The target was the immunity protein Imm1 from Saccharomonospora. Its site combined strand residues and neighbouring loops, with a hydrophobic patch bordered by acidic side chains. Every structure and binding outcome described here came from computation rather than experiment.

Target sequence: MTYHAAITNSSQAHHELPVSTPDDVDELLTVLDRDDVHTVTVRDGEEDPALDVQVHGGYGYLLYAGEELLAYSVGDPDSPALTDRSESAFPAGSGVPLEALRAALREFVDTGGSVPSSVAWQEATVD

Starting minibinder, 68 residues: MTLAERVEDLENYVYSRPSLSDSNRKYAKREIKVLQWMVSVNEFKTEEEKESLFRRLEEIKEYLERNQ

Folding the sequences together gives this model.
Amino acid sequence: MTYHAAITNSSQAHHELPVSTPDDVDELLTVLDRDDVHTVTVRDGEEDPALDVQVHGGYGYLLYAGEELLAYSVGDPDSPALTDRSESAFPAGSGVPLEALRAALREFVDTGGSVPSSVAWQEATVD
Amino acid sequence: MTLAERVEDLENYVYSRPSLSDSNRKYAKREIKVLQWMVSVNEFKTEEEKESLFRRLEEIKEYLERNQ
């Protein structure tokens, strides 16, 4: 398994970064903080599962997309919704501290795609 | 990239291929689930815009099911 972060910024440039080492995760966190980077997908090519992540306002937002599970982070009740960005959406209260995002990225990659235990999850359902 | 652009990209990915591998279909199904959820929670200028994106994603899903 070889995980990469797939990044699409507002200038339509597509980039992939390897996500194997702690330094790779630190690099990814700096990329996520850029104004022109919204949602990033950590994945192994086209394989399940994938982890969609976003950073905004000092919070990390996560969506785990697996074959049998679609779930997003339960976070700080004061964390804002990301509905104004039009590129990805997270309800209010789903943002976690950046340290929890870092730990989740490490666990996801180190375990080959297991649901990170450092984050509480809720099912992503469509009415 | 907007949600509308992501839906368009997925349409191109699925419809431009003369055949879809098992891997291609799994990827597309995952993207449909992700995008339907993101559309459902996001704000749009009009309800028609939101419903249009949802309908386009449903059409891809139905296409994949017919072409298994």

Most starting contacts came from the binder's second helix, where V34, W37, M38 and V41 covered a surface including target L63, Y72 and S88 through P91. Binder Y13, S23 and N24 hydrogen-bonded to target E46, and the binder's N-terminus lay along target S86 and E87.

With N42→T + F54→Y, the predicted hold on the target was essentially unchanged. Loop residue N42 had rested against target T83 and A89, which threonine only grazed. In helix 3, tyrosine kept the contact of F54 with target V126. The starting sequence remained the best design so far.

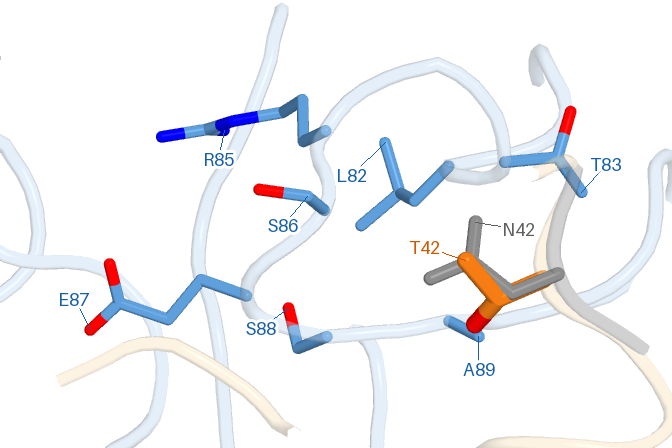
N42→T near target T83 and A89, with the old side chain gray, the new one orange and target residues blue. Dashes in these pictures mark polar contacts in a single prediction; some don't hold up in repeat predictions, and the text doesn't count them.

When introduced into this binder, R30→P + F54→V severely impaired predicted binding. In helix 2, R30 had formed a salt bridge with target D48 and a hydrogen bond to the backbone of target E47, while F54 had met target V126. The variant could not be placed reliably. Proline may have disrupted the helix, though its effect was not separated from that of valine.

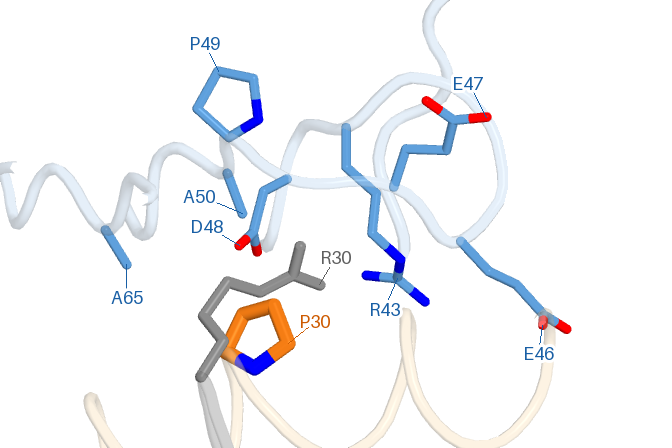
R30→P beside target E47, D48, A50 and A65.

The V34→S + M38→H variant was assessed next, and its computed binding was much weaker than that of the best design so far. These helix 2 positions had touched target L63 and S88, respectively. No dependable arrangement emerged, plausibly because polar side chains suited the helix's hydrophobic face poorly.

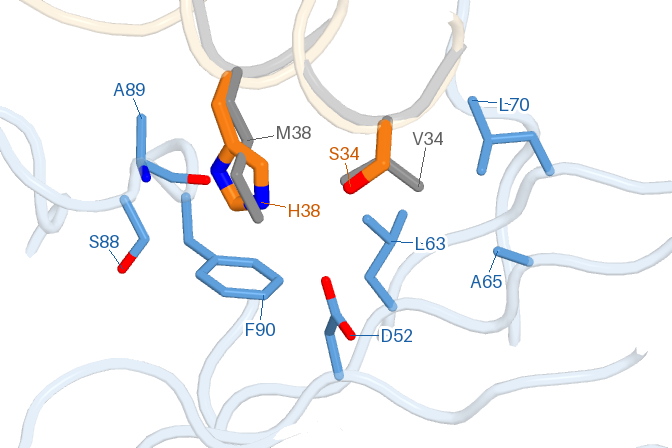
V34→S + M38→H laid onto the earlier design's pose, near target L63, S88 and F90.

After Q36→W + N42→L, the binder showed a loss in predicted affinity. Tryptophan in helix 2 leaned on target V126, which glutamine had only brushed, and leucine retained the loop's contacts with target T83 and A89. However, binder F54 lost target V126, and binder L3 lost target E87. The indole may have displaced an existing contact.

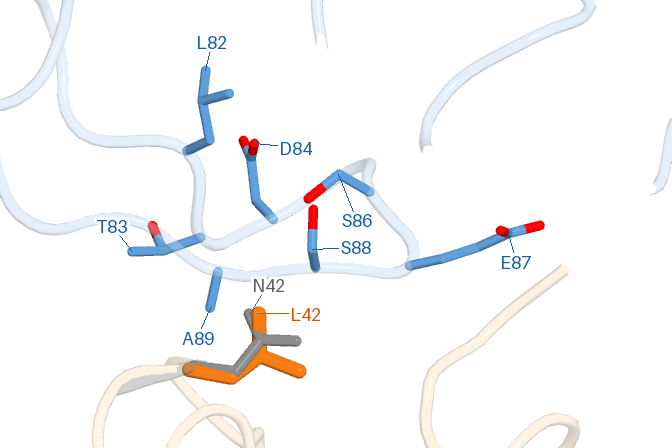
N42→L near target T83, S88 and A89.

Introduced together, T2→S + W37→M left modelled affinity badly compromised. The N-terminal T2 had made little contact, but W37 had spread across target L63, Y72, F90, P91, A124 and T125. Losing that ring was a plausible cause, although the paired substitutions and the lack of a trustworthy pose left this unproven.

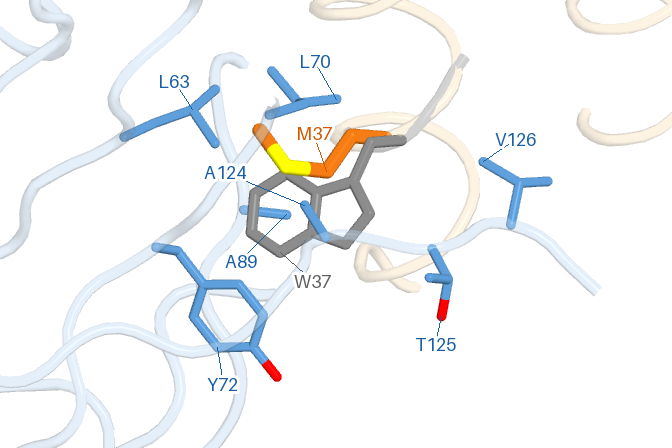
W37→M laid onto the earlier design's pose, among target L63, Y72 and A124.

With Y13→F + W37→F, the predicted hold loosened. Removing the hydroxyl of Y13 in helix 1 eliminated its hydrogen bond to target E46, and binder N24 lost the same partner. The smaller ring at position 37 no longer reached target F90 or T125. Binder M38 picked up target F90, apparently without making up the difference. The starting sequence still stood.

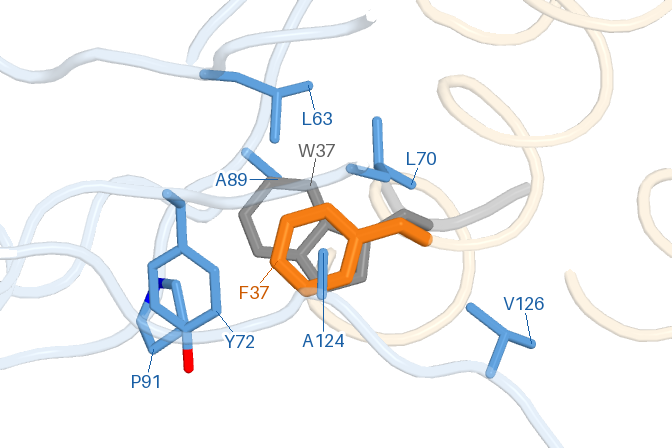
W37→F among target L63, Y72, P91 and A124.

When introduced into the starting binder, R30→L + N42→A improved predicted binding. Leucine gave up arginine's salt bridge and hydrogen bond and settled against target D48, A65 and G66, while alanine only skimmed target T83 and A89. Binder Y27 gained contact with target R43, and binder N24 lost its bond to target E46. Nonpolar packing may have suited position 30, but neither substitution was tested alone. Both were carried forward.

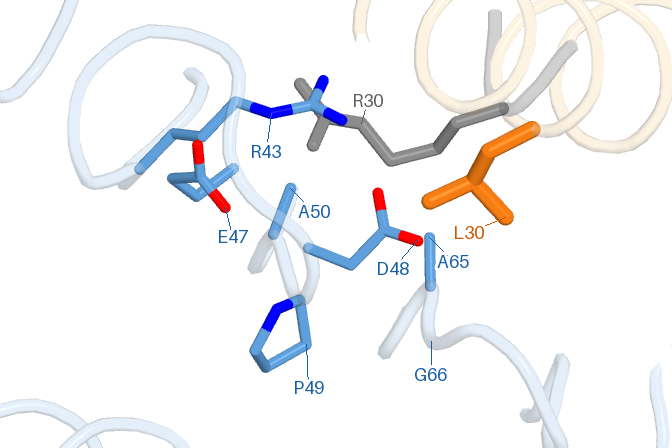
R30→L beside target D48, A65 and G66.

The next step assessed Y27→D + V41→I, whose computed binding was far weaker than that of the new best design so far. In helix 2, aspartate formed a salt bridge with target R43, replacing tyrosine's packing against target R43 and E46. Binder Y13 also lost target E46. Isoleucine kept valine's contacts with target A89, F90 and P91, so suspicion fell mainly on exchanging a ring for a negative charge beside an acidic loop.

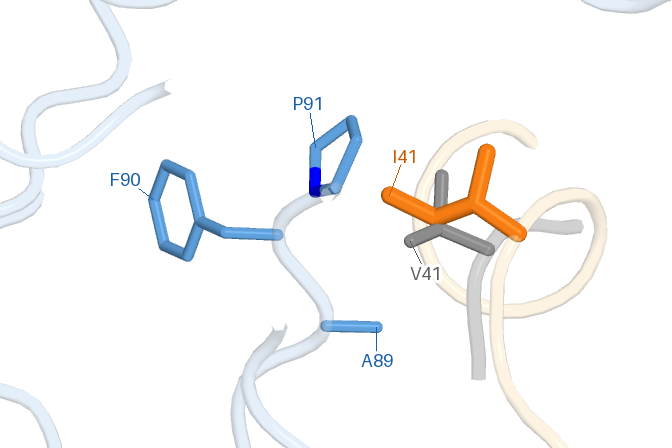
V41→I against target A89, F90 and P91.

After T2→Q, the binder showed a large loss in predicted affinity, and its position on the target became uncertain. Threonine had only grazed target R85, S86 and E87, so the contacts did not explain the result. It may have helped cap helix 1, a role glutamine fills poorly.

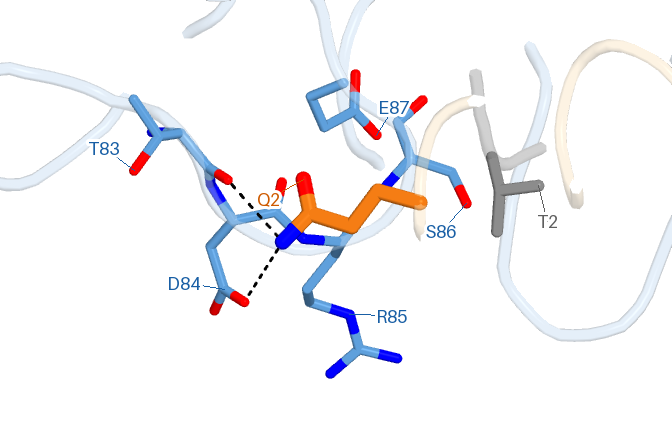
T2→Q near target R85, S86 and E87.

Introduced into the binder, M1→I + E43→P sharply reduced modelled affinity. M1 had contacted target T8 and hydrogen-bonded through its backbone to target E87, whereas isoleucine scarcely reached target T8. Loop residue E43 had shared a backbone hydrogen bond with target T83; proline, which lacks an amide hydrogen, kept no stable contact. The binder shifted, and its K26 lost a salt bridge to target E67.

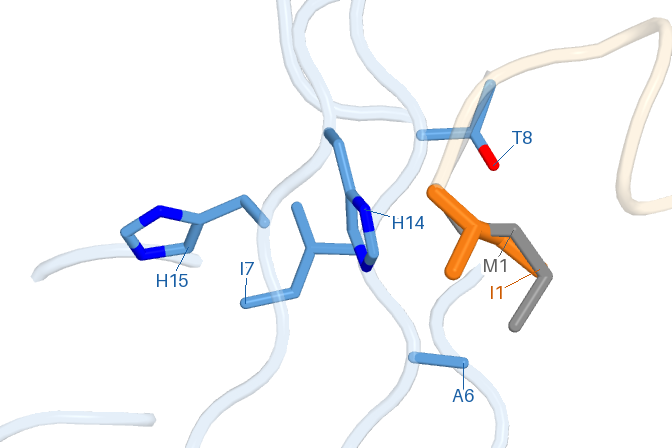
M1→I near target T8, H14 and H15, with the old binder laid onto the new pose.

With K33→T + E43→Q, the predicted hold loosened greatly, and no reliable complex emerged. K33 in helix 2 had only brushed target E67 and L70, and glutamine could in principle have kept the backbone bond from E43 to target T83. The earlier contacts offered no clear explanation.

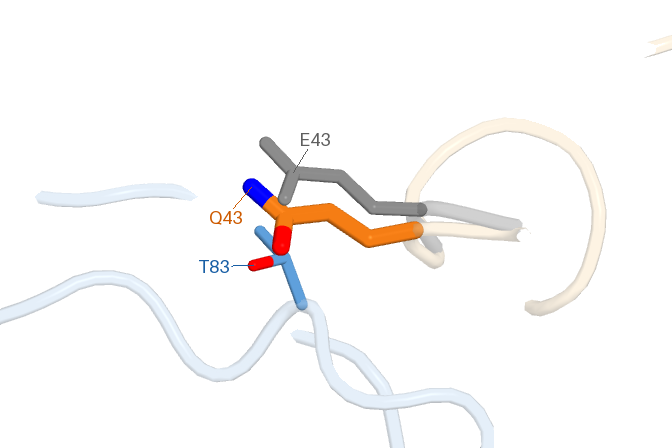
E43→Q laid onto the earlier design's pose, beside target T83.

When made together, Y13→L + Y27→R strongly impaired computed binding and left the pose unresolved. Both tyrosines had lain against target E46, with Y13 also hydrogen-bonding to it. Leucine could not supply that bond, and arginine may have been repelled by target R43, the other partner of Y27.

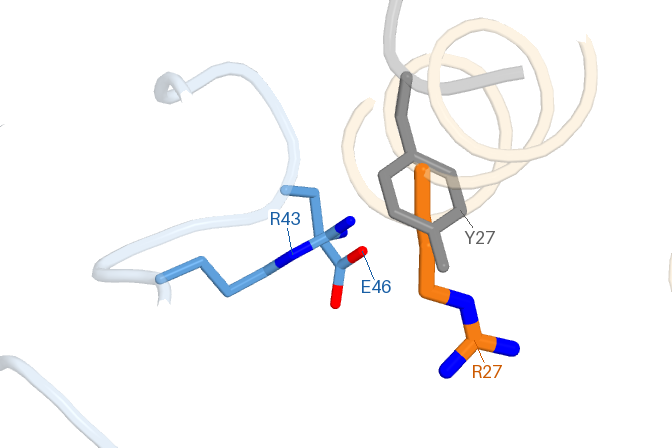
Y27→R beside target R43 and E46.

For the R6→H + K33→L variant, predicted binding was much weaker than that of the best design so far. R6 in helix 1 had formed a salt bridge with target D52, which a shorter, mostly neutral histidine was unlikely to preserve. Replacing K33 removed another positive charge near an acidic surface. Without a credible pose, these explanations remained inferences.

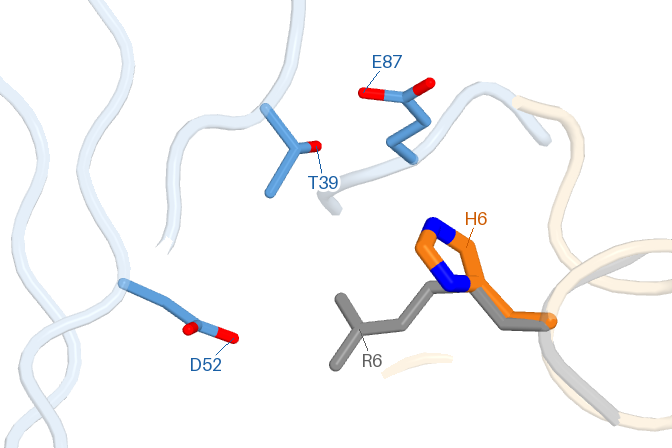
R6→H laid onto the earlier design's pose, near target T39, D52 and E87.

After M38→F, the binder showed a gain in predicted affinity. Methionine had rested on target S88, whereas phenylalanine reached target D52, L63, S88, A89 and F90. Binder R6 also gained packing against target E87. The broad, rigid ring probably filled this part of the site more completely. F38 joined L30 and A42 in the best design so far.

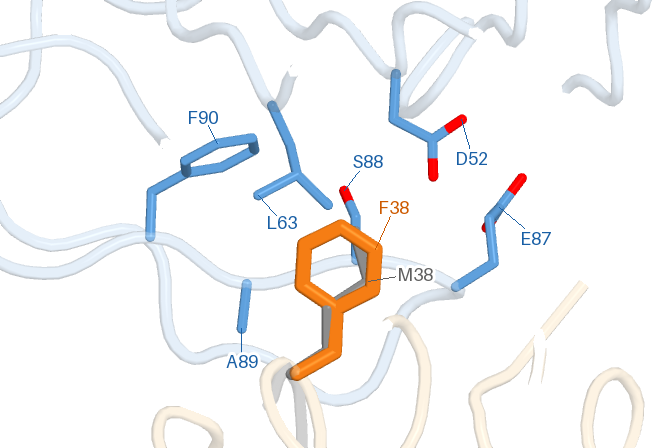
M38→F among target D52, L63, S88, A89 and F90.

Introduced into that design, M1→S + W37→V gave an improved modelled affinity. Serine let go of target T8 but hydrogen-bonded to and lay against target E87. Valine kept only target Y72 and A124 from tryptophan's wide footprint, while binder F38 gained target Y72 and lost target F90. The neighbouring phenylalanine may have made a large residue at position 37 unnecessary, though serine could equally have supplied the gain. Both substitutions were kept.

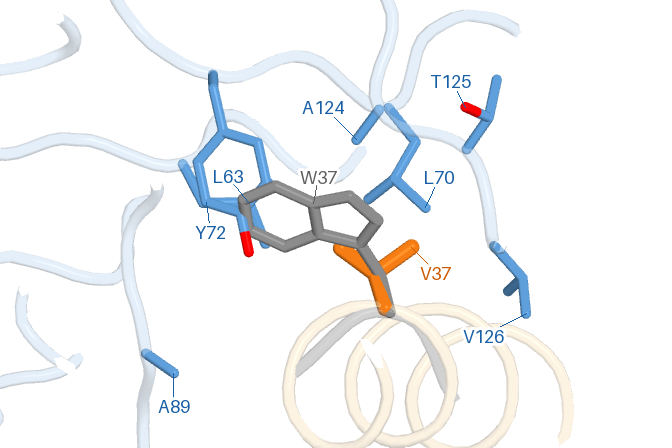
W37→V near target L63, Y72 and A124.

With V37→Y, the predicted hold loosened markedly. Valine had sat against target Y72 and A124, and the tyrosine variant could not be positioned with confidence. Size alone was an unlikely explanation, since tryptophan had been accommodated earlier. Tyrosine's shape or polar hydroxyl may have fitted poorly beside binder F38. Valine stayed.

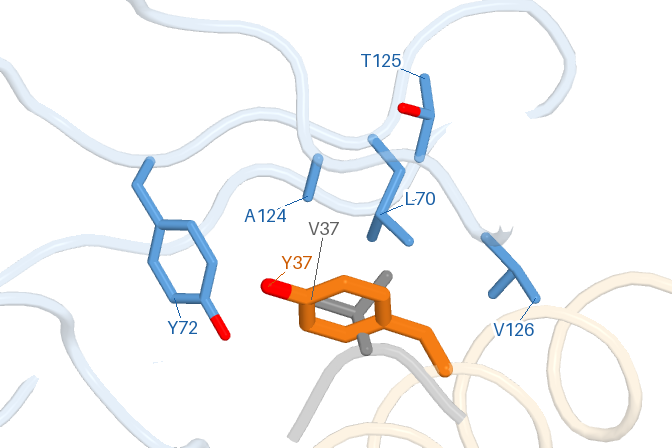
V37→Y near target L70, Y72 and A124.

The K33→Y + F38→R variant was then assessed, and its computed binding was far weaker than that of the best design so far, with no dependable pose. K33 had made only glancing contact with target L70, while F38 had nestled among target D52, L63, Y72, S88 and A89. Burying a charge there was probably costly despite the nearby aspartate, although tyrosine may also have contributed. Neither substitution was kept.

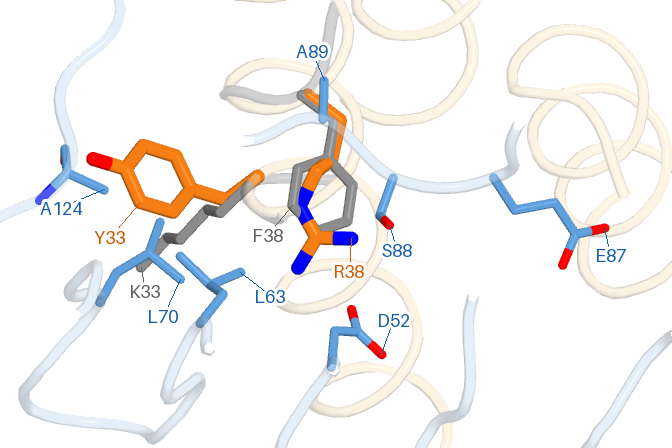
K33→Y + F38→R laid onto the earlier design's pose, near target D52, L63, L70 and S88.

The best design overall carried M1→S + R30→L + W37→V + M38→F + N42→A. It was predicted to bind far better than the starting design, with a confidently modelled interface.

Final sequence: STLAERVEDLENYVYSRPSLSDSNRKYAKLEIKVLQVFVSVAEFKTEEEKESLFRRLEEIKEYLERNQ

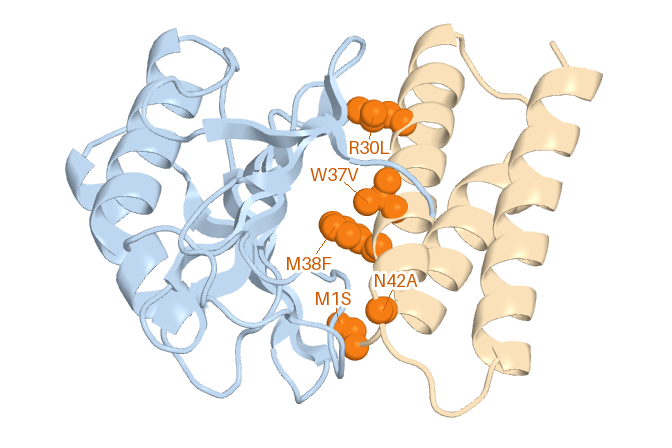
The final complex, with the target pale blue, the binder pale orange and side chains that differ from the start as orange spheres.

The predictions favored a nonpolar face on binder helix 2: L30 against target A65 and G66, V34 against target L63, V37 against target Y72 and A124, and V41 against target Y72 and A89 through P91. Phenylalanine at binder position 38 had the clearest support, being the only improvement isolated by a single substitution. Position 37 followed no simple size rule, accommodating tryptophan and, alongside S1 and F38, valine.

Around that face, the favored design met the target's acidic residues with complementary groups. Binder S1 hydrogen-bonded to target E87, binder R6 paired with target D52, binder K26 paired with target D48 and E67, and binder Y13 and Y27 lay against target E46. Backbone hydrogen bonds joined binder L3 to target S86 and binder E43 to target T83.

The predictions disfavored glutamine at binder position 2 and tyrosine at 37, each tested alone. Paired substitutions suggested, less firmly, avoiding proline at 30 or 43, polar or charged residues at 34 and 38, and the replacement of binder R6, Y13, Y27 or K33.